# Fitting a helical minibinder to GldH

A tryptophan, with its broad ring and hydrogen-bonding nitrogen, sits on a strand of our target, the gliding motility-associated lipoprotein GldH from Lishizhenia. Facing it is a helical minibinder of 69 residues. Nothing here has been measured: all structures and effects on binding are computed predictions.

Target sequence: MVNKFVMILSLGLLLASCGERPMFDNSYTFNNNAWNQNEKAVFHVEVEDTLTPYYFDVQLRTTTDYGFSNLWVMVNITAPDSTTSKQAVKVNIADDKGKWIGTKSGSLVSSAMRFSAQQFPLKGSYTFEIEQATNQEEIQEIVDVGIRIIAKEK

Starting binder: GKVPLEPLIEFLKFVEEEMKKQKGAKAEELEKVFRKLLRIINDKDQKGESEVSKEEFEKVISFYKSKIQ

Predicted complex (target, then binder):
Amino acid sequence: MVNKFVMILSLGLLLASCGERPMFDNSYTFNNNAWNQNEKAVFHVEVEDTLTPYYFDVQLRTTTDYGFSNLWVMVNITAPDSTTSKQAVKVNIADDKGKWIGTKSGSLVSSAMRFSAQQFPLKGSYTFEIEQATNQEEIQEIVDVGIRIIAKEK
Amino acid sequence: GKVPLEPLIEFLKFVEEEMKKQKGAKAEELEKVFRKLLRIINDKDQKGESEVSKEEFEKVISFYKSKIQ
């Protein structure tokens, strides 16, 4: 049956193309869903490929009790040559009407900020450090923060 | 008066770029400006406020100038 074969082949193609395969995907989990001003999430990324552009995602998972529509974080990147770069990153969590922008699963909301794809300038070990950037000594209802690095296809 | 928050965000981005150009003590002093800016912006965003006082804006500019001397 041609229609059944096409359906099976199409399903196979969807499964084969399903899911991005990240070069790096890791998260830092906070105790008691609380992120202290002095607490840095640290990630070590080994880079061999300086030719492929990569998307860089800052990921955040909050509870549905998180009281704000966004969170600003500071991301510090240390390159293999010890140069550093600090960037302010705003992660949007809900819109101005309080509707979750990210993906809600039970009592958790997953949110992310994706940067335009870029090549890594150097091969070697990169260190990413993420700090919360609020006036609060300790932000409540933050489950984890993470980094996901995914090759841009084509 | 009041100043919109967007110029402060643009200034934050400017300070980010200046920090990349500097090393040592100068970069550390610029980071103090960067952190001060970021905390102000985040406080306003969390409160849903789109403006900052003209006085506060001018104080941040003066703070920056004192750090680049």

The binder's first helix lies along the target strand carrying Lys86, Gln87 and Ala88. Its second helix crosses the target's Met74 and Trp72 and reaches the loops holding Phe68 and Ala133. Each mutant is made from, and compared with, the best design so far, called the baseline.

## Where the second helix meets the target

In which direction does N42L push predicted binding? Sharply downward. The binder's Asn42 hydrogen-bonds to the backbone of the target's Trp72 and Ala133 and rests against Thr134. With leucine, no reliable bound arrangement emerges. Leucine is similar in size but cannot make those bonds, so it probably leaves polar backbone groups without a partner.

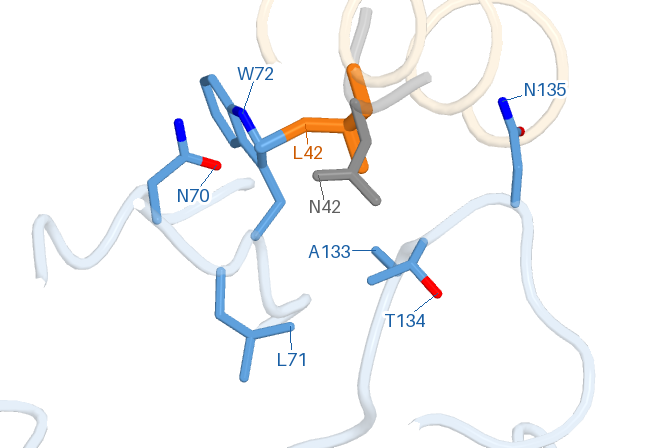
N42L near the target's Trp72, Ala133 and Thr134, with the old side chain gray, the new one orange and target residues blue. The close-ups each come from a single predicted structure, whose polar contacts are dashed; a bond that most other predictions lack is treated as absent in the text.

Could F34Y with K59I cost the binder some of its grip? Yes, the modelled grip loosens. The binder's Phe34 nestles among the target's Met74, Lys86, Gln87 and Ala88. Tyrosine adds a hydrogen bond to the Ala88 backbone but leaves Lys86, while the binder's Leu12 parts from Ala88 and Asn42 loses its bond to Trp72. Position 59, on the third helix, has no lasting target contact either way. Accommodating the hydroxyl may shift the binder, though neither mutation is tested alone.

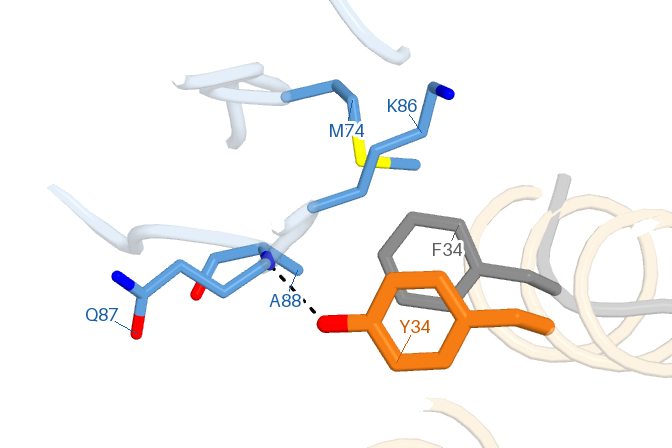
F34Y among the target's Met74, Lys86, Gln87 and Ala88.

Does the Q46E mutant represent an improvement in binding? No, a predicted regression. Glutamate leans on the target's Phe68 as glutamine does, and the backbone of the binder's Arg39 gains a hydrogen bond to the target's Asn135. However, Asn42 loses its bonds to the target backbone and its contact with Ala133, suggesting that the new charge disturbs the fit one helical turn away.

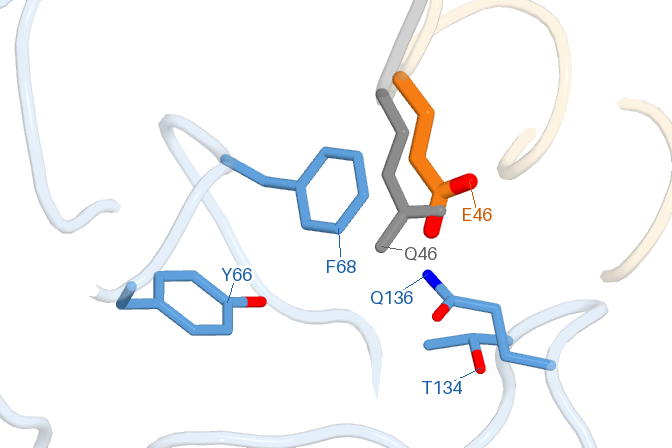
Q46E beside the target's Tyr66, Phe68, Thr134 and Gln136.

Does combining L12Y, L38I, R39Y and D45L improve complementarity? No, computed binding worsens greatly. In the baseline, Leu12 touches the target's Ala88, Leu38 fits among Trp72, Ala88 and Ala133, and Arg39 grazes the Ala133 loop. The binder's Asp45 hydrogen-bonds to Trp72 and forms a salt bridge with the target's Lys90, neither of which a leucine side chain can do. The mutant cannot be placed with confidence, and no single mutation can be blamed.

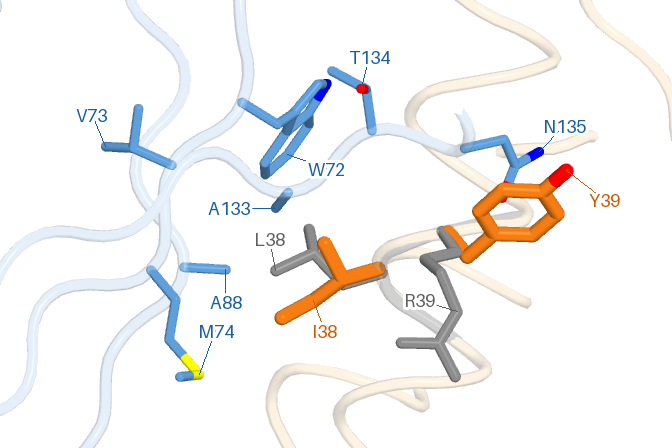
L38I and R39Y, with the mutant laid onto the baseline's pose, near the target's Trp72, Ala88, Ala133 and Asn135.

## The Ala88 strand and the binder's outer surface

In which direction does E16L move binding? Steeply downward, according to the prediction. Glu16, on the binder's first helix, lies against the target's Gln87 and hydrogen-bonds to the backbone of Ala88. Leucine has no acceptor for that bond, and the complex becomes uncertain. The glutamate may help align the helix with the strand.

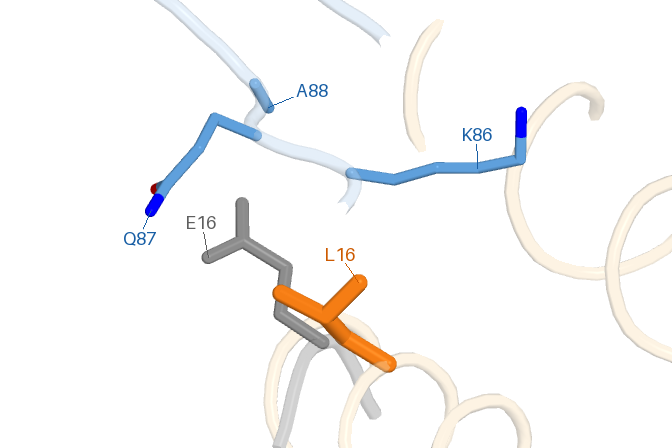
E16L next to the target's Lys86, Gln87 and Ala88.

Could K65E weaken the binder's hold? No, the predicted hold stays about as before. Neither lysine nor glutamate at this third-helix position keeps contact with the target, which probably explains why the charge reversal is tolerated. A hydrogen bond appears between the binder's Gln46 and the target's Gln136 without clear benefit, and the mutation is not kept.

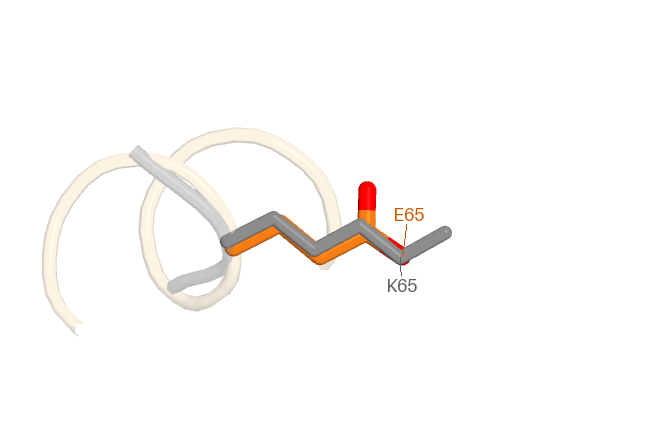
K65E, with no target residue close enough to be drawn.

Is the E16D mutant an improvement? No, it is a large regression in predicted binding. Aspartate keeps the charge of Glu16 but is one carbon shorter, and the binder finds no convincing placement. Charge alone is apparently insufficient: the side chain probably has to reach the backbone of the target's Ala88.

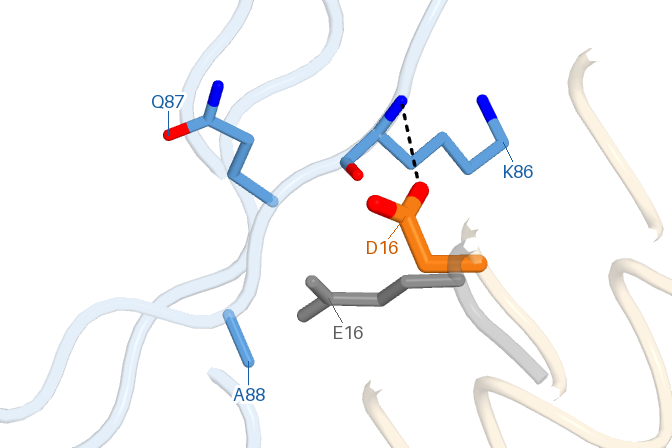
E16D facing the target's Lys86, Gln87 and Ala88.

Do E16D, F34E, I41S and Q46D together make a better fit? No, modelled binding is far worse, with no dependable pose. F34E puts a charge where a ring meets the target's Met74, I41S removes a nonpolar partner of Trp72, and Q46D shortens and charges the neighbor of Phe68. Each could hurt, but E16D is so damaging alone that this mutant says little about the others.

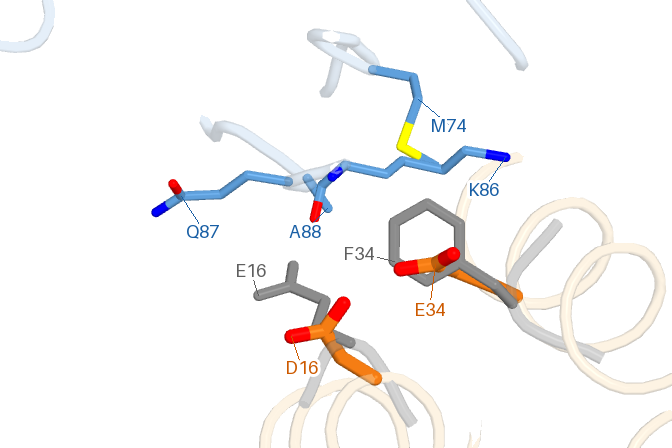
F34E and E16D by the target's Met74, Lys86, Gln87 and Ala88.

## Around Trp72 and Met74

Which way does L38W send predicted binding? Far downward. The binder's Leu38 occupies the middle of the interface, between the target's Trp72, Ala88 and Ala133. With tryptophan, the complex has no well-defined arrangement. Both residues are hydrophobic, so the likely problem is a double ring too large for the space.

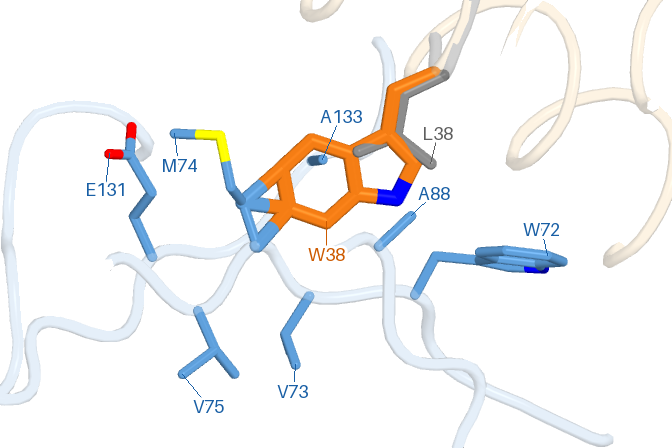
L38W amid the target's Trp72, Met74, Ala88 and Ala133.

Could M19F with D45S cost the binder some grip? No, the predicted grip tightens, and this mutant replaces the starting design as the baseline. On the first helix, Met19 touches only the target's Lys86, whereas phenylalanine spreads across Thr84, Ser85 and Lys86. On the second, Ser45 gives up the Lys90 salt bridge, keeps a hydrogen bond to Trp72, and bonds to the target's Asn70 through both side chain and backbone. The gain could come from broader packing, a closer polar fit, or both.

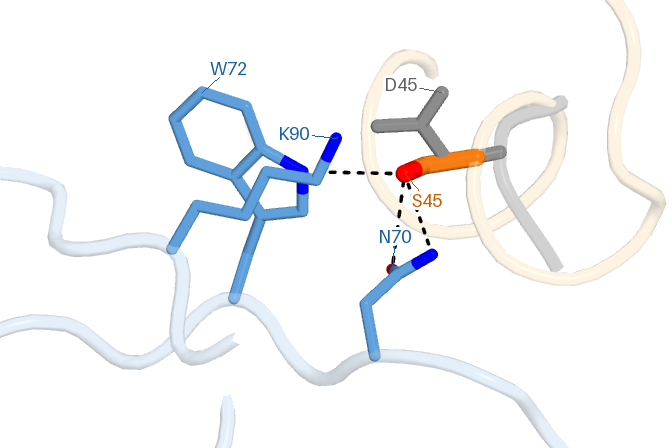
D45S beside the target's Asn70, Trp72 and Lys90.

Does F19L with S45D represent an improvement? No, a regression in computed binding. Leucine loses the ring's contacts along the target strand. Aspartate recovers the salt bridge to Lys90 and still bonds to Trp72, but lets go of Asn70. The salt bridge apparently cannot repay the combined losses, whose separate costs remain unknown.

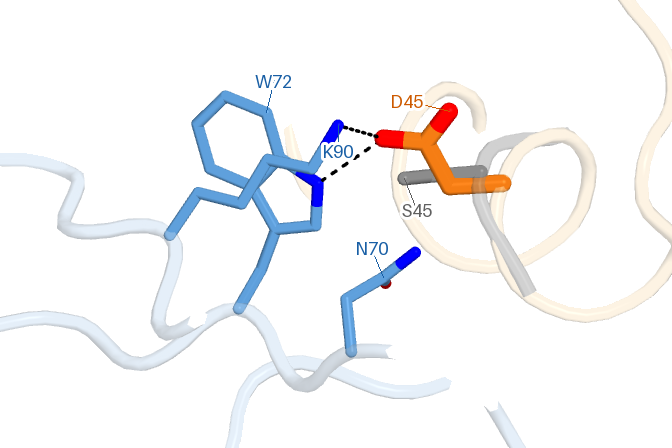
S45D with the target's Asn70, Trp72 and Lys90.

Does R35D improve complementarity at the interface? No, binding is expected to worsen. Arg35, on the binder's second helix, lies over the target's Met74 and forms a salt bridge with Glu131. Aspartate only skims Met74 and carries the same charge as Glu131, so both lost packing and lost attraction plausibly contribute.

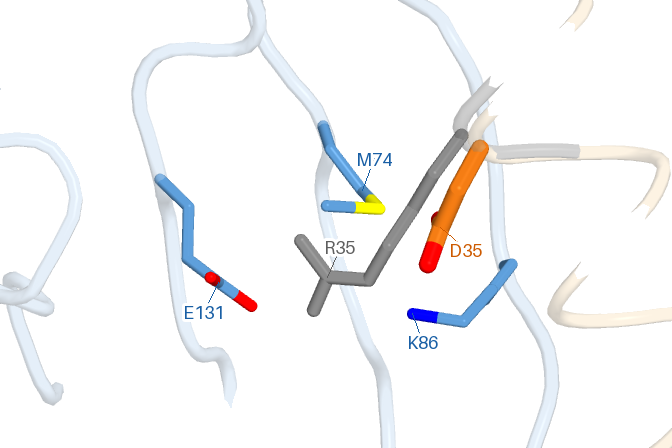
R35D near the target's Met74, Lys86 and Glu131.

## From the edges of the site to its center

In which direction do E16M and Q46V push binding? Strongly downward in the prediction. The binder's Met16 stretches along the target's Lys86, Gln87 and Ala88 without glutamate's hydrogen bond, and Phe34 slips off Gln87. Val46 touches the target's Phe68 and Asn70 but lacks the bond that Gln46 makes to Gln136 in this baseline. The result fits the other replacements of Glu16, although valine may share responsibility.

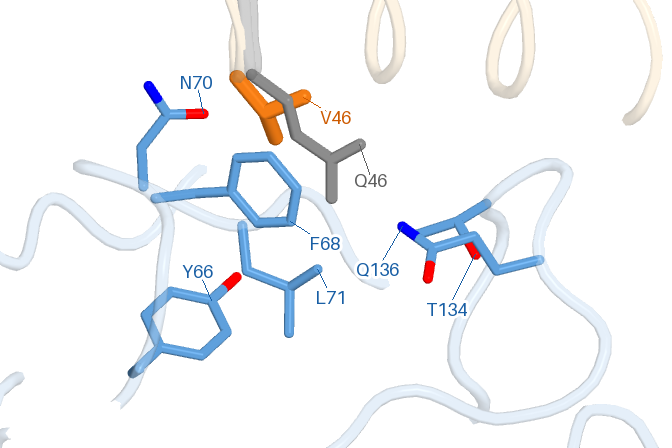
Q46V among the target's Tyr66, Phe68, Asn70 and Gln136.

Could A27K loosen the binder's grip? No, the modelled grip tightens, and Lys27 joins the baseline. Alanine at this early position in the second helix makes no sustained target contact. Lysine reaches the target's Thr84, lies against it and hydrogen-bonds to its backbone. This extra attachment seems to outweigh any repulsion from the binder's Arg35, which now sits near the target's Lys86.

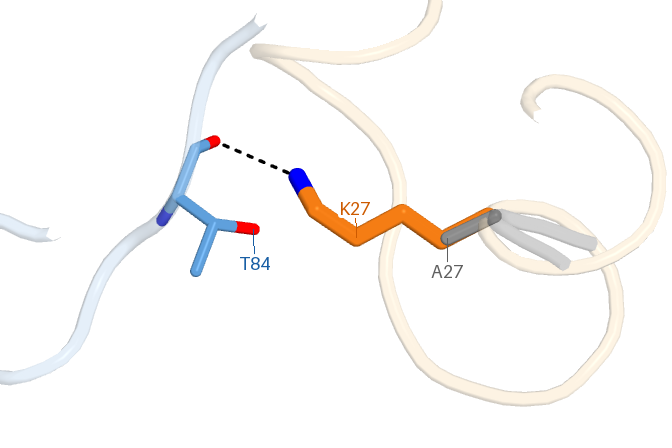
A27K alongside the target's Thr84.

Is the I41V mutant an improvement? No; predicted binding is neither clearly better nor worse, so Ile41 stays. Valine is one carbon smaller but still meets the ring of the target's Trp72. Either branched nonpolar side chain appears adequate at this second-helix position.

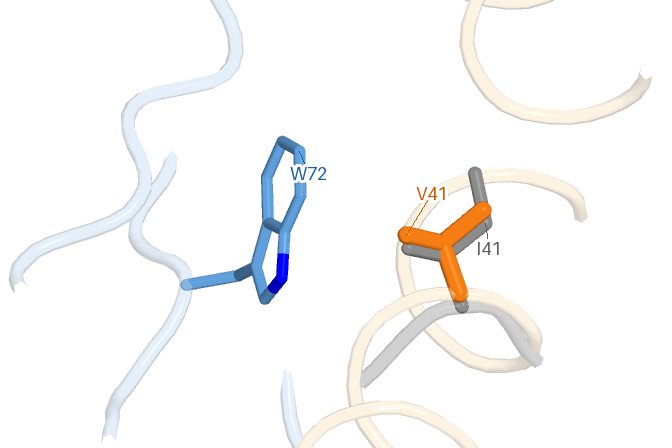
I41V against the target's Trp72.

Do I9Y, E31K, N42S and D43H improve the fit? No, computed binding is essentially unchanged, and none is carried forward. Tyr9, on the first helix, touches the target's Trp72 as Ile9 does. Lys31 stays against the target's Lys86 but forfeits the salt bridge. Ser42 keeps the bond to the Ala133 backbone and still touches Trp72, though without bonding to it, and His43 gains a hydrogen bond to the target's Asn135. Elsewhere, the binder's Gln46 meets Thr134, while Arg35 and Leu38 leave Met74. Gains and losses may cancel, and in this setting position 42 tolerates a small polar residue.

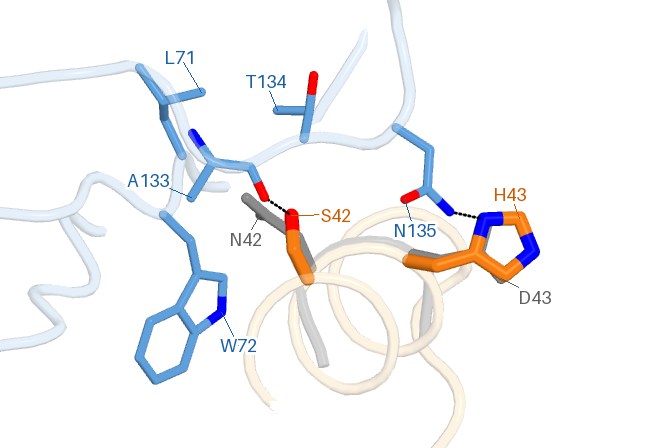
N42S and D43H near the target's Trp72, Ala133, Thr134 and Asn135.

## The surface around Thr84, Lys86 and Glu131

Which way do I9V and K27E move predicted binding? A long way downward. The shorter Val9 scarcely reaches the target's Trp72. Glu27 still hydrogen-bonds to Thr84, but loses lysine's packing and its bond to the backbone, plausibly because a carboxylate cannot donate to a carbonyl oxygen. Either mutation, or both, could account for the drop.

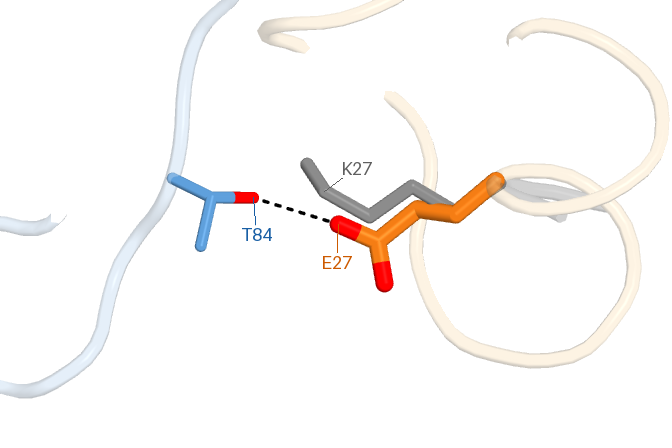
K27E beside the target's Thr84.

Could K13R, K20A, E31D and E58D cost the binder some of its hold? No, the predicted hold strengthens, and all four enter the baseline. On the first helix, Arg13 preserves lysine's hydrogen bond to the backbone of the target's Ala88, while Ala20 largely gives up contact with Ser85. Asp31 retains the salt bridge to Lys86, and position 58 stays out of the interface.

Farther away, the binder's Gln46 settles against the target's Asn70, bonding to its backbone and to Tyr66. Meanwhile, Asn42 loses its Ala133 bond and Thr134 contact, and Phe34 leaves Gln87. A subtle repositioning may explain the gain, but the contacts do not single out a mutation.

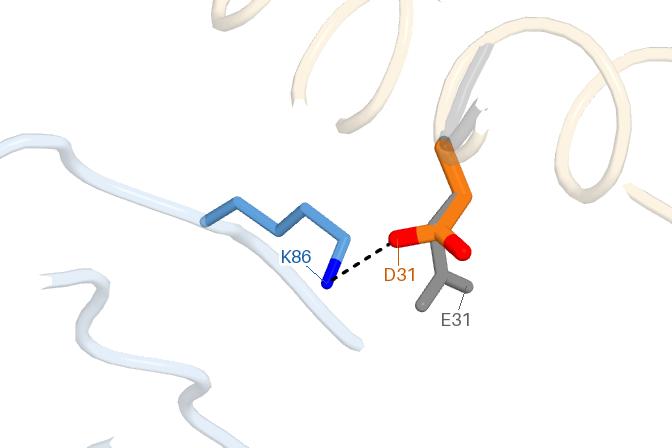
E31D facing the target's Lys86.

Does the R35A mutant represent an improvement in binding? No, a predicted regression. Alanine relieves the like-charge encounter with the target's Lys86, but loses the Met74 contact and the Glu131 salt bridge. The binder's Asn42 regains Ala133 and Thr134, while Gln46 releases Tyr66 and Asn70. Together with R35D, this suggests that arginine is worth keeping despite the positive charge nearby.

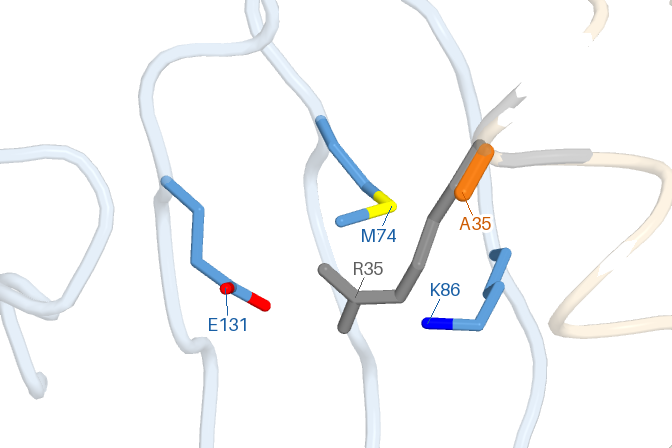
R35A near the target's Met74, Lys86 and Glu131.

## The whole interface

The best design carries K13R, M19F, K20A, A27K, E31D, D45S and E58D. It is predicted to bind far better than the starting binder, and its interface is modelled with confidence.

Final binder: GKVPLEPLIEFLRFVEEEFAKQKGAKKEELDKVFRKLLRIINDKSQKGESEVSKEEFDKVISFYKSKIQ

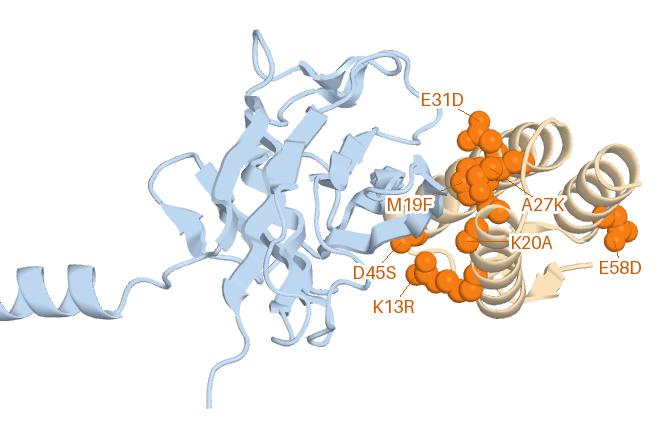
The whole final complex, with the target pale blue, the binder pale orange and side chains that differ from the start as orange spheres.

The predictions favor a closely sized hydrophobic center over the target's Trp72, Met74 and Ala88, supplied by the binder's Ile9, Leu12, Phe34, Leu38 and Ile41, with valine acceptable at 41. Around it, they favor side chains that hydrogen-bond to the target's backbone: a full-length glutamate at 16, lysine at 27, a long basic residue at 13 and a compact polar one at 42.

Arg35 should remain to meet the target's Met74 and Glu131, and neutral Gln46 suits the region around Phe68. Phe19 and Ser45 are favored as a pair. An acid at 31 complements the target's Lys86, though it does not appear indispensable.

The models argue against leucine at 42, a shorter or nonpolar residue at 16, a bulky ring at 38, glutamate at 46, and a small or acidic residue at 35. Tyrosine at 34 and glutamate at 27 are also suspect, although each appears only alongside another mutation.